The target is the aspartate/homoserine dehydrogenase NAD-binding domain-containing protein from Bacteria.

Target sequence: MTEHNIAIVGLGRVGTVFLQRMLARREEGVNIVRVAQLSKTDGLKMAEEAGLPTGTIDDIVAEGSGVDVIFDLTGSPDVRQQLREKLAAAGNRHTVIAPESIARLMWTLMETGEDLPEVHAAGGY

Starting binder: GEEIIKEILEELKEVRKELDESPDAKKYPKYLKILDQLIEFFEELLGEDVSSLIKLLALLIGFVDEPYIKKFLKRILRRLEEDEAANQ

Computed backbone of the complex, before any changes:
């Protein structure tokens, strides 16, 4: 298994940094199917410039089993609950929601011994 | 299913303890951080299907740069895949 179809919800400070790293390593078997962001952020612009589909949480859920993993990087318990409810309503038992803690583990695993970036002040989203 | 996840979790905690007690622990704070985050990863997924864990772990492995960590995680992935196959 070498290809993963992922979606990213939330391109605030955390999501933007995560997307930037994912785009830099895009050839490693990851396909970003869609990103969802409500307001204009640097991350949304980055996604659009990279040619990634954008949209809403409903657009991501509509992809069905075409999405393996949804990264919820909003920091919002309400968004996480909406994702769970919408996947369940769609009968989707395939797609897994990866909370921010899992994205942070991926971030740590991608670091190669350089200084850790100033990842963020919490907030802004 | 859940029994294999608990076994892996106990192994991770043992490795974490052994590293923490090592004279080299202060040289490798990143490895302790990774182990703590892996333990959290398995704890958060303890109530989930093994198939969900396999999907997330397979994704994680694709981004691991350090070869010994990558080999370690691949071994765990194989154990999970074998358990899933045995339980259908």
């Amino acid at each position: 298994m070498t290809e993963h179809n992922i979606a990213i919800v939330g391109l605030g400070r955390v999501g933007t940094v995560f997307l930037q790293r994912m785009l830099a390593r895009r050839e490693e078997g990851v396909n970003i199917v869609r990103v969802a962001q409500l307001s204009k952020t640097d991350g949304l612009k980055m996604a659009e410039e990279a040619g990634l589909p954008t949209g809403t949480i409903d657009d991501i859920v509509a992809e069905g089993s075409g999405v393996d993993v949804i990264f919820d990087l909003t920091g919002s318990p309400d968004v996480r609950q909406q994702l769970r409810e919408k996947l369940a309503a769609a009968g989707n038992r395939h797609t897994v929601i990866a909370p921010e803690s899992i994205a942070r583990l991926m971030w740590t695993l991608m670091e190669t011994g350089e200084d850790l970036p100033e990842v963020h002040a919490a907030g802004g989203y | 299913g859940e029994e294999i996840i608990k076994e892996i979790l106990e192994e991770l905690k043992e490795v974490r303890k052994e590293l923490d007690e090592s004279p080299d622990a202060k040289k490798y704070p990143k490895y302790l951080k990774i182990l703590d985050q892996l333990i959290e990863f398995f704890e958060e997924l303890l109530g989930e299907d093994v198939s969900s864990l396999i999907k997330l772990l397979a994704l994680l492995i694709g981004f691991v740069d350090e070869p010994y960590i990558k080999k370690f995680l691949k071994r765990i992935l194989r154990r999970l895949e074998e358990d899933e196959a045995a339980n259908q």

Every structure and every binding outcome described here was computed, not measured; the effects are plausible, but they remain predictions.

## Round 1: leucine 45 to tyrosine

We began on the binder's second helix. In the starting design, our first parent, Leu45 had no steady contact with the target. The mutation put a larger, aromatic side chain with a hydroxyl group in its place.

Computed binding stayed about where it was, so the parent was kept. In the model, Tyr45 formed a hydrogen bond to the backbone of the target's Ile97. Gaining one polar contact may simply have been too little to move the prediction, especially as the ring found no steady packing partner alongside it.

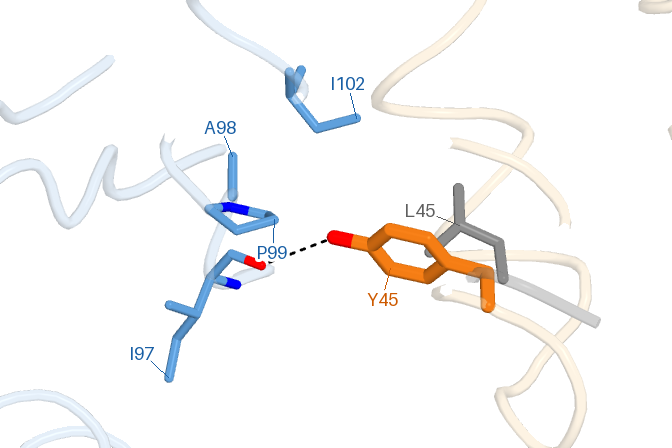
Leucine 45 to tyrosine on the binder, with the old side chain in gray, the new one in orange, and the target's Ile97, Ala98, Pro99 and Ile102 in blue. Only one of the repeated predictions is pictured each time, with dashes for its possible hydrogen bonds; only those that persist from model to model count as bonds in the text.

## Round 2: valine 64 to alanine

Next came the loop after the binder's third helix. Val64 rested against Leu109 of the target, one greasy side chain on another. Alanine is also nonpolar, but smaller.

This version ranked better than the parent and replaced it. Ala64 still touched the target's Leu109. Beside it, the binder's Asp65 gained a backbone-to-backbone hydrogen bond with Leu109 and a contact with the target's Glu111, while the backbone of Glu66 bonded to Glu111 as well. The backbone bond from the binder's Phe63 to the target's Arg25 was lost. A likely reading is that the smaller side chain let the loop sit closer to the target.

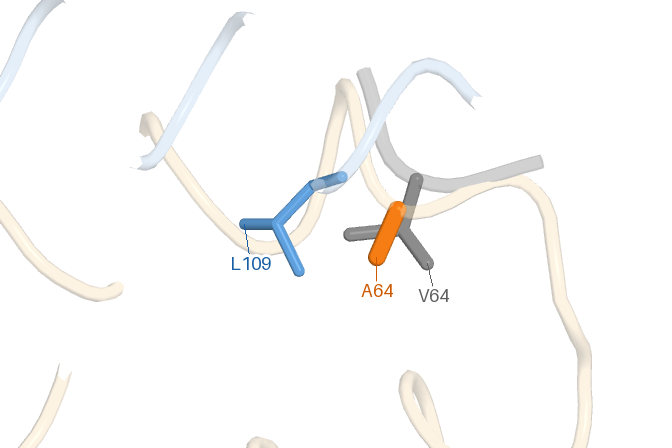
Valine 64 to alanine on the binder, beside the target's Leu109.

## Round 3: serine 52 to tryptophan

With Ala64 in the parent, we moved to the third helix. Ser52, small and polar, lay against Val96, a strand residue of the target. The mutation swapped it for the bulkiest natural side chain.

The result ranked far worse, and the parent stayed. Trp52 still met the target's Val96, and the binder's Leu56 and Leu60 both picked up Ile102. However, Ala64 lost its contact with the target's Leu109. The bulk of tryptophan was probably too much for this spot, with a cost that the new contacts nearby did not repay.

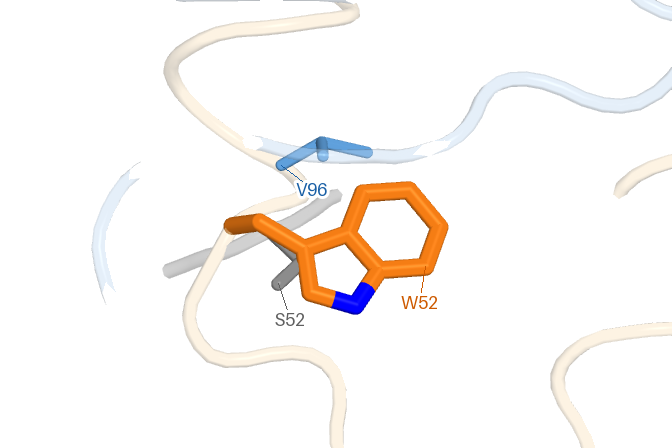
Serine 52 to tryptophan on the binder, against the target's Val96.

## Round 4: leucine 45 to threonine, with leucine 60 to isoleucine

Two mutations went in together. In the parent, Leu45 made only marginal contact with the target's Ile102. Leu60, on the third helix, was far more engaged, sitting against the target's Leu105, Met106 and Leu109.

The pair ranked about level with the parent, which was retained. Thr45 had no steady contact. Ile60 kept all of Leu60's partners and added the target's Ile102. Around them, the binder's Leu56 gained Ala98, while Glu40 lost Ser101, Phe41 lost Leu105 and Leu59 lost Met106. Isoleucine is as greasy as leucine and similar in size, which may be why so little changed, but the round cannot separate the two mutations.

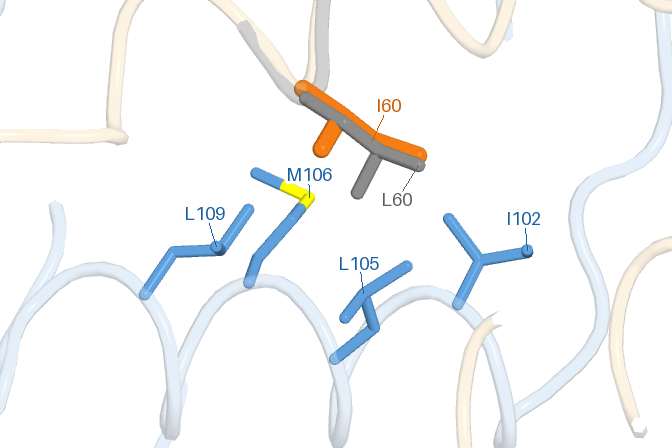
Leucine 60 to isoleucine on the binder, with the target's Ile102, Leu105, Met106 and Leu109.

## Round 5: glutamate 66 to glycine

Back in the loop, Glu66 used its backbone to hydrogen-bond with the target's Glu111. Its side chain, meanwhile, placed a negative charge close to that residue's own. Glycine removes the side chain and the charge with it.

The mutation was expected to reduce affinity, and the parent held its place. Gly66 kept the backbone bond to the target's Glu111, and the like-charge clash was gone, so the contacts do not explain the drop. One possibility is that glycine, the most flexible residue, left the loop less well held.

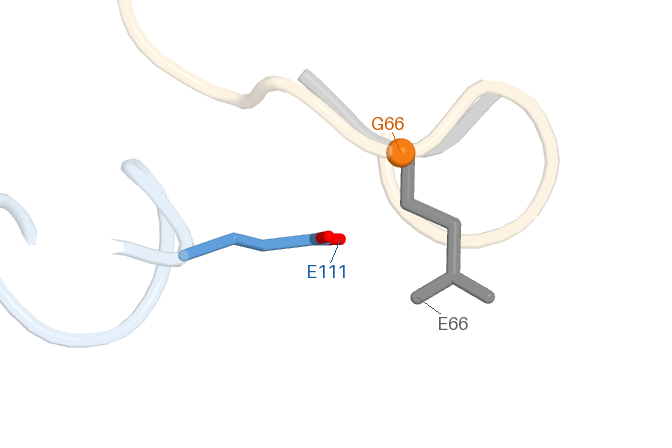
Glutamate 66 to glycine on the binder, near the target's Glu111.

## Round 6: glutamate 44 to glutamine

On the second helix, Glu44 made a hydrogen bond to Ser101 of the target. Glutamine has nearly the same shape and can also hydrogen-bond, but carries no charge.

The prediction hardly shifted, and the parent went forward unchanged. Gln44 made the same bond to the target's Ser101. The negative charge itself apparently mattered little here.

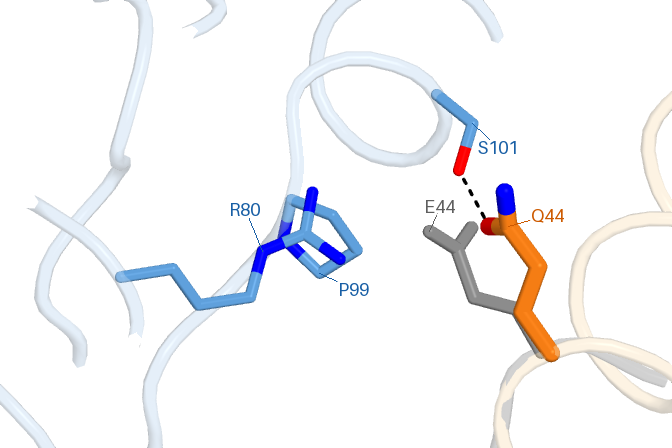
Glutamate 44 to glutamine on the binder, with the target's Arg80, Pro99 and Ser101.

## Round 7: leucine 73 to proline

Leu73 was the one residue of the binder's fourth helix in contact with the target, where it met Leu109. The mutation replaced it with proline.

Computed binding fell by a large margin, and the parent was kept. Pro73 had no steady contact with the target, and Glu66 lost its backbone bond to the target's Glu111. There were gains elsewhere: the binder's Leu45 reached Pro99, Leu56 reached Ala98, and the backbone of Phe63 bonded to Arg25. Proline is a poor fit inside most helices, so damage to the binder's own fold may account for much of the loss, along with the missing contact.

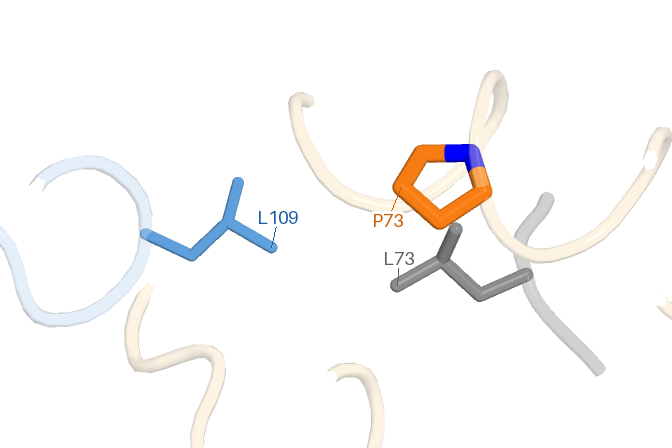
Leucine 73 to proline on the binder, beside the target's Leu109.

## Round 8: glycine 62 to tryptophan

Gly62, on the third helix, had no side chain to offer and only brushed the target's Arg25. Tryptophan would fill whatever space was there.

It ranked worse, so glycine stayed in the parent. Trp62 did find partners: it lay against the target's Glu3, His4, Glu28 and Gly29, and hydrogen-bonded to the backbone of Glu28. On contacts alone this should have looked like a gain. The likeliest objection is size, since so large a side chain may have been costly to fit in.

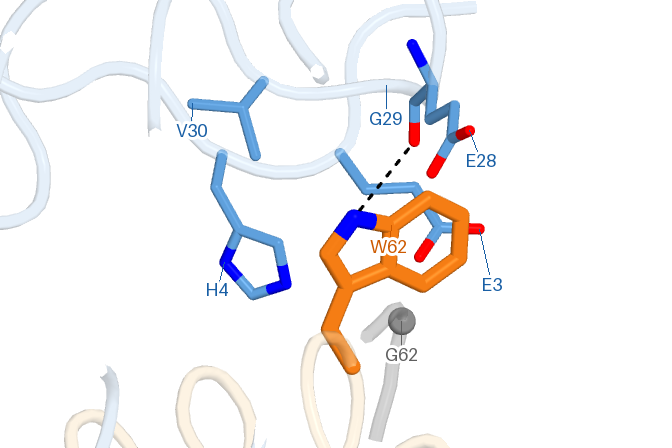
Glycine 62 to tryptophan on the binder, among the target's Glu3, His4, Glu28, Gly29 and Val30.

## Round 9: leucine 60 to methionine

Leu60 still sat against the target's Leu105, Met106 and Leu109. Methionine is also greasy, but longer and more flexible.

The two versions ranked about the same, and the parent kept leucine. Met60 held on to the target's Leu105 and Met106, and exchanged Leu109 for Ile102. Nearby, Phe41 lost Leu105, while Asp65 and Glu66 both lost their contacts with Glu111. The preserved greasy character probably offset those losses.

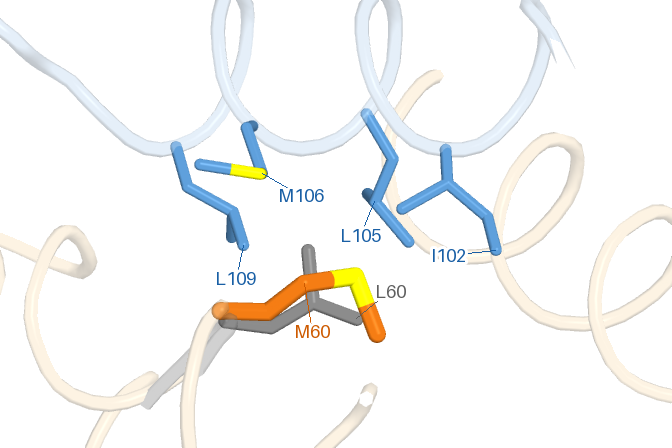
Leucine 60 to methionine on the binder, with the target's Ile102, Leu105, Met106 and Leu109.

## Round 10: leucine 45 to tyrosine, on the newer parent

This mutation returned, now in a binder carrying Ala64. Leu45 was still doing little, with just a marginal contact to the target's Ile102.

Again the ranking was roughly unchanged, and the parent remained. Tyr45 once more bonded to the backbone of the target's Ile97, while Glu66 lost its backbone bond to Glu111. One polar contact gained and another lost could well have cancelled out.

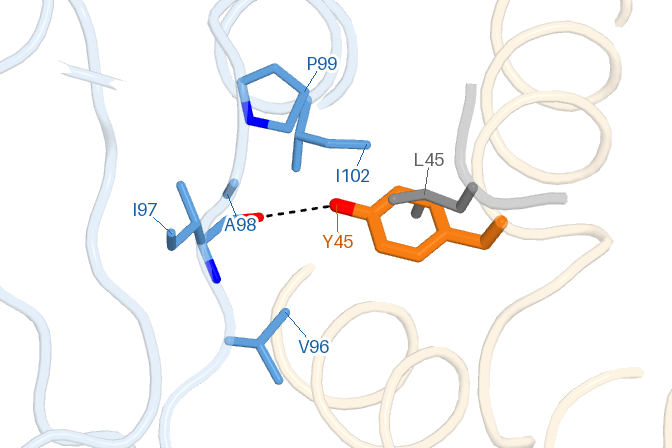
Leucine 45 to tyrosine on the binder carrying Ala64, with the target's Val96, Ile97, Ala98, Pro99 and Ile102.

## Round 11: phenylalanine 41 to methionine, with glycine 62 to threonine

Here two mutations arrived at once. Phe41, on the second helix, touched the target's Ile102 and Leu105. Gly62 was the same near-idle position as before, this time given a small side chain with a hydroxyl group.

The pair was expected to enhance affinity, and it became the new parent. Met41 kept Ile102 but not Leu105. Thr62 both touched and hydrogen-bonded to the target's His4, and the binder's Lys55 gained a contact with His94. The new polar contact at His4 is a reasonable candidate for the gain, but the mutations were never tested apart, so the credit stays shared.

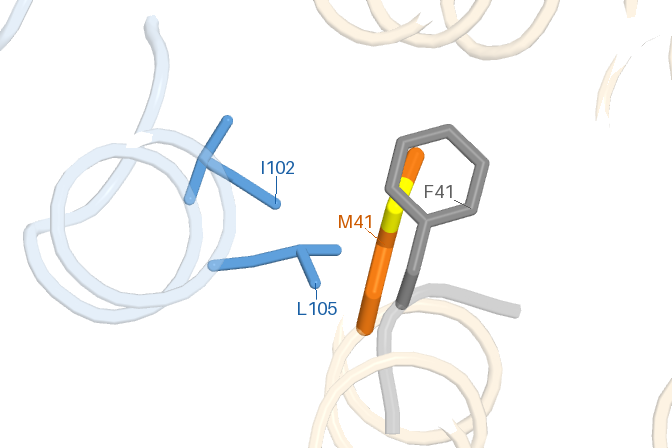
Phenylalanine 41 to methionine on the binder, with the target's Ile102 and Leu105.

## Round 12: phenylalanine 63 to leucine

Phe63, near the end of the third helix, reached a largely greasy patch of the target: Val30, Met106 and Met110, with Arg25 alongside. Leucine keeps the greasy character but gives up the ring.

Computed binding was essentially unmoved, and the parent kept phenylalanine. Leu63 touched the target's Met22, Val30, Met106 and Met110, and its backbone bonded to Arg25. The binder's Leu56 also gained Ile102, though Glu66 now placed its charge close to that of Glu111. This patch seems to ask for a greasy side chain without insisting on an aromatic one.

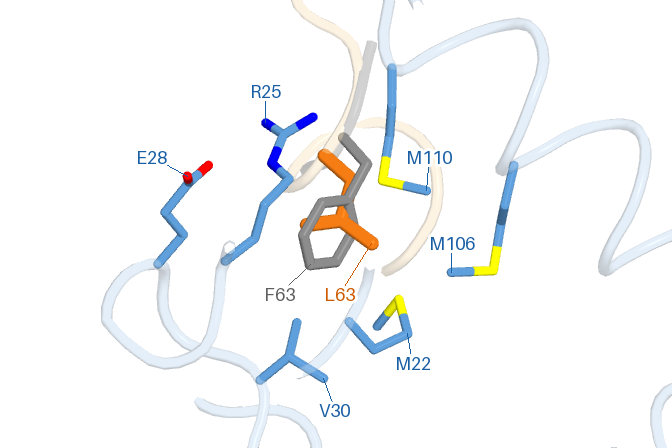
Phenylalanine 63 to leucine on the binder, with the target's Met22, Arg25, Glu28, Val30, Met106 and Met110.

## Round 13: lysine 30 to histidine

At the start of the contact surface on the second helix, Lys30 lay against the target's Thr108 and hydrogen-bonded to its backbone. Histidine is shorter.

The change made no real difference to the ranking, and lysine stayed. His30 had no steady contact with the target at all. Since losing the whole interaction cost so little, Lys30 was probably contributing little to the prediction.

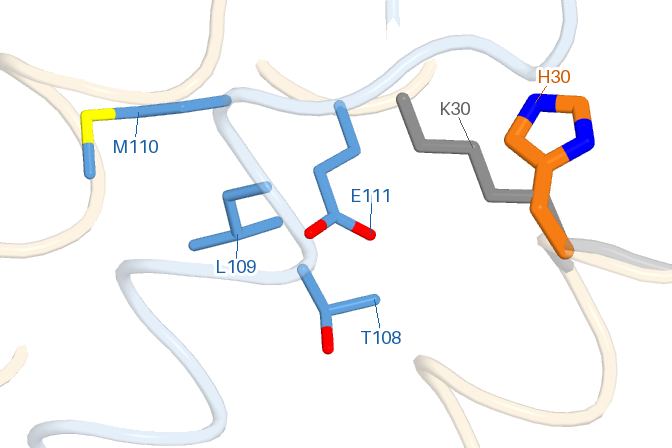
Lysine 30 to histidine on the binder, near the target's Thr108, Leu109, Met110 and Glu111.

## Round 14: leucine 59 to phenylalanine

Leu59, in the middle of the third helix, was surrounded by the target's His4, Val69, Phe71 and Met106. Phenylalanine offered more greasy surface, but needed more room.

This one ranked worse, and the parent was unchanged. Phe59 kept His4, Phe71 and Met106, gained the target's Ile6 and Val30, and lost Val69. Thr62 no longer lay against His4. Elsewhere, the binder's Lys30 bonded to the backbone of Glu111, and Glu40 formed a salt bridge with Arg104. Despite those gains, the larger ring may have been too big for the pocket.

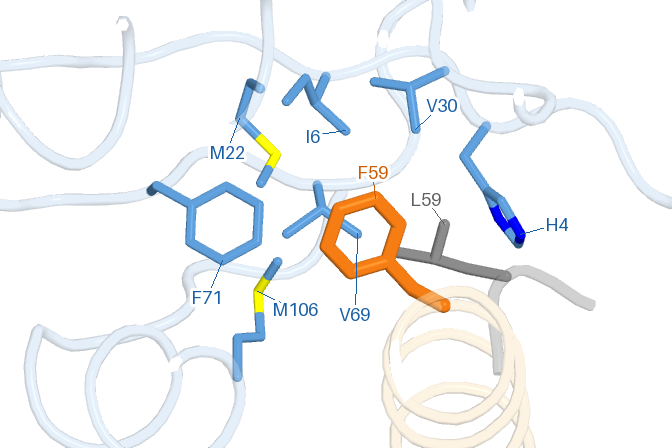
Leucine 59 to phenylalanine on the binder, with the target's His4, Ile6, Met22, Val30, Val69, Phe71 and Met106.

## Round 15: leucine 45 to tyrosine, with Met41 and Thr62 in place

The same mutation came up again, on a parent that now had Met41, Thr62 and Ala64. Leu45 had no steady contact with the target.

This time it ranked better, and Tyr45 entered the parent. It bonded to the backbone of the target's Ile97, as before, but now also lay against Val96 and Ile102. Met41 regained Leu105, while Glu44 lost its bond to Ser101. The added greasy contact around the ring is the likely difference from the earlier attempts. Which of the parent's changes allowed it is not clear.

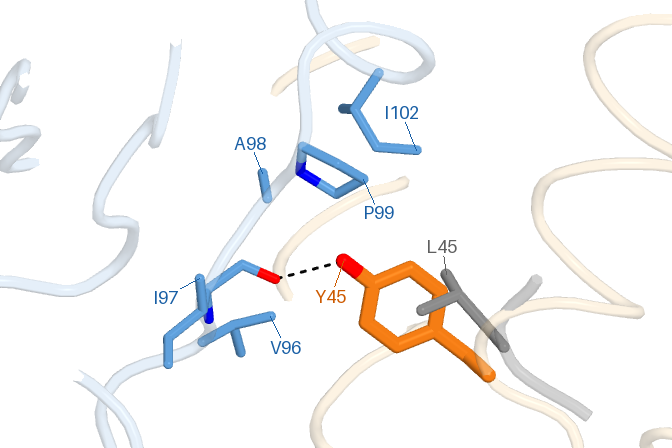
Leucine 45 to tyrosine on the binder carrying Met41, Thr62 and Ala64, with the target's Val96, Ile97, Ala98, Pro99 and Ile102.

## Round 16: leucine 38 to isoleucine

Leu38, on the second helix, touched the target's Leu105. Isoleucine is the same size, with its branch nearer the backbone.

There was little to choose between the two, and the parent kept leucine. Ile38 met the same Leu105, though the binder's Leu59 lost Val69. With size and greasiness both conserved, a flat result is unsurprising.

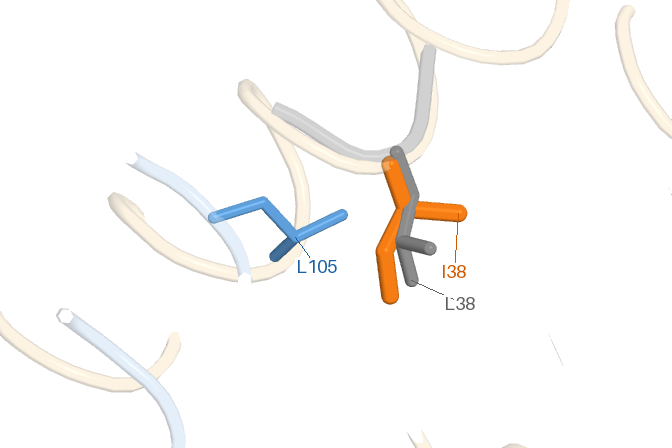
Leucine 38 to isoleucine on the binder, against the target's Leu105.

## Round 17: leucine 59 to arginine

We returned to Leu59, still among the target's His4, Val69, Phe71 and Met106. Arginine is long and positively charged, and the target's Asp68 is close by.

Computed binding went down, and the parent stood. Arg59 did form a salt bridge with Asp68, and it bonded to His4 and to the backbone of Glu3. But it gave up Val69, Phe71 and Met106, and the whole binder shifted on the target. Tyr45 lost all its contacts, even as Glu44 regained Ser101, Glu48 paired with Arg84 and Lys55 bonded to the backbone of Arg93. Putting a charge into a mostly greasy pocket probably cost more than the salt bridge returned.

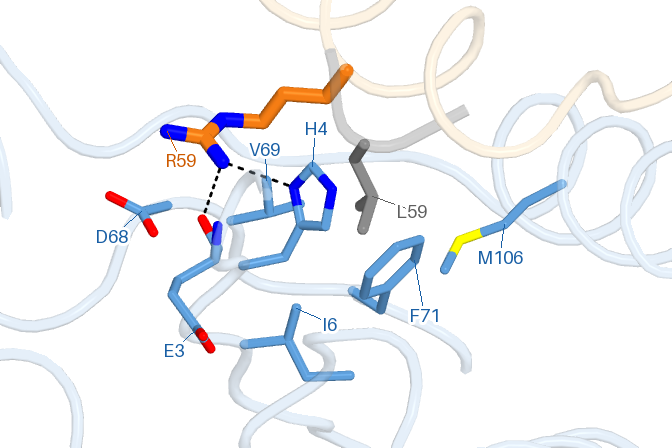
Leucine 59 to arginine on the binder, with the target's Glu3, His4, Ile6, Asp68, Val69, Phe71 and Met106.

## The best design

The overall best was the parent from round 15, which carries Met41, Tyr45, Thr62 and Ala64. It ranked far better than the starting design, and its interface was predicted with confidence.

Final binder: GEEIIKEILEELKEVRKELDESPDAKKYPKYLKILDQLIEMFEEYLGEDVSSLIKLLALLITFADEPYIKKFLKRILRRLEEDEAANQ

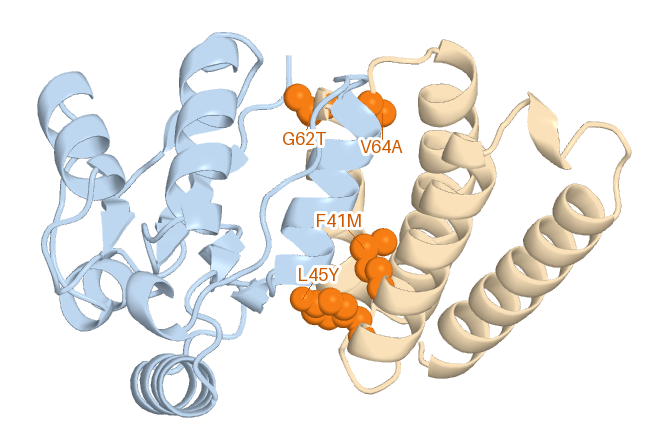
The whole final complex, with the target in pale blue, the binder in pale orange, and the side chains that differ from the start as orange spheres.

## What this target wants from a binder

The predictions favor a greasy core on the binder's third helix. Position 59 faces the target's His4, Val69, Phe71 and Met106, and there leucine outranked both a larger ring and a charge. Positions 60 and 63 also need greasy side chains, but are more forgiving about shape: leucine and methionine were interchangeable at 60, as were phenylalanine and leucine at 63. On the second helix, position 38 accepted either leucine or isoleucine against the target's Leu105.

Around that core, size appears to matter. Small alanine was favored at 64, where the loop meets the target's Leu109. Tryptophan was costly at 52 and at 62, even though it made contacts in both places. Threonine at 62, facing His4, looks promising, but it was only tested together with methionine at 41. Tyrosine at 45 can serve the target's Val96, Ile97 and Ile102, though it helped only once the surrounding binder had changed.

Polar contacts at the rim seem to count for less: histidine at 30 and glutamine at 44 changed almost nothing. The predictions advise against proline at 73 in the fourth helix and glycine at 66 in the loop. The broader lesson is that a new contact is not a gain in itself; it has to come without disturbing the greasy core or the binder's own shape.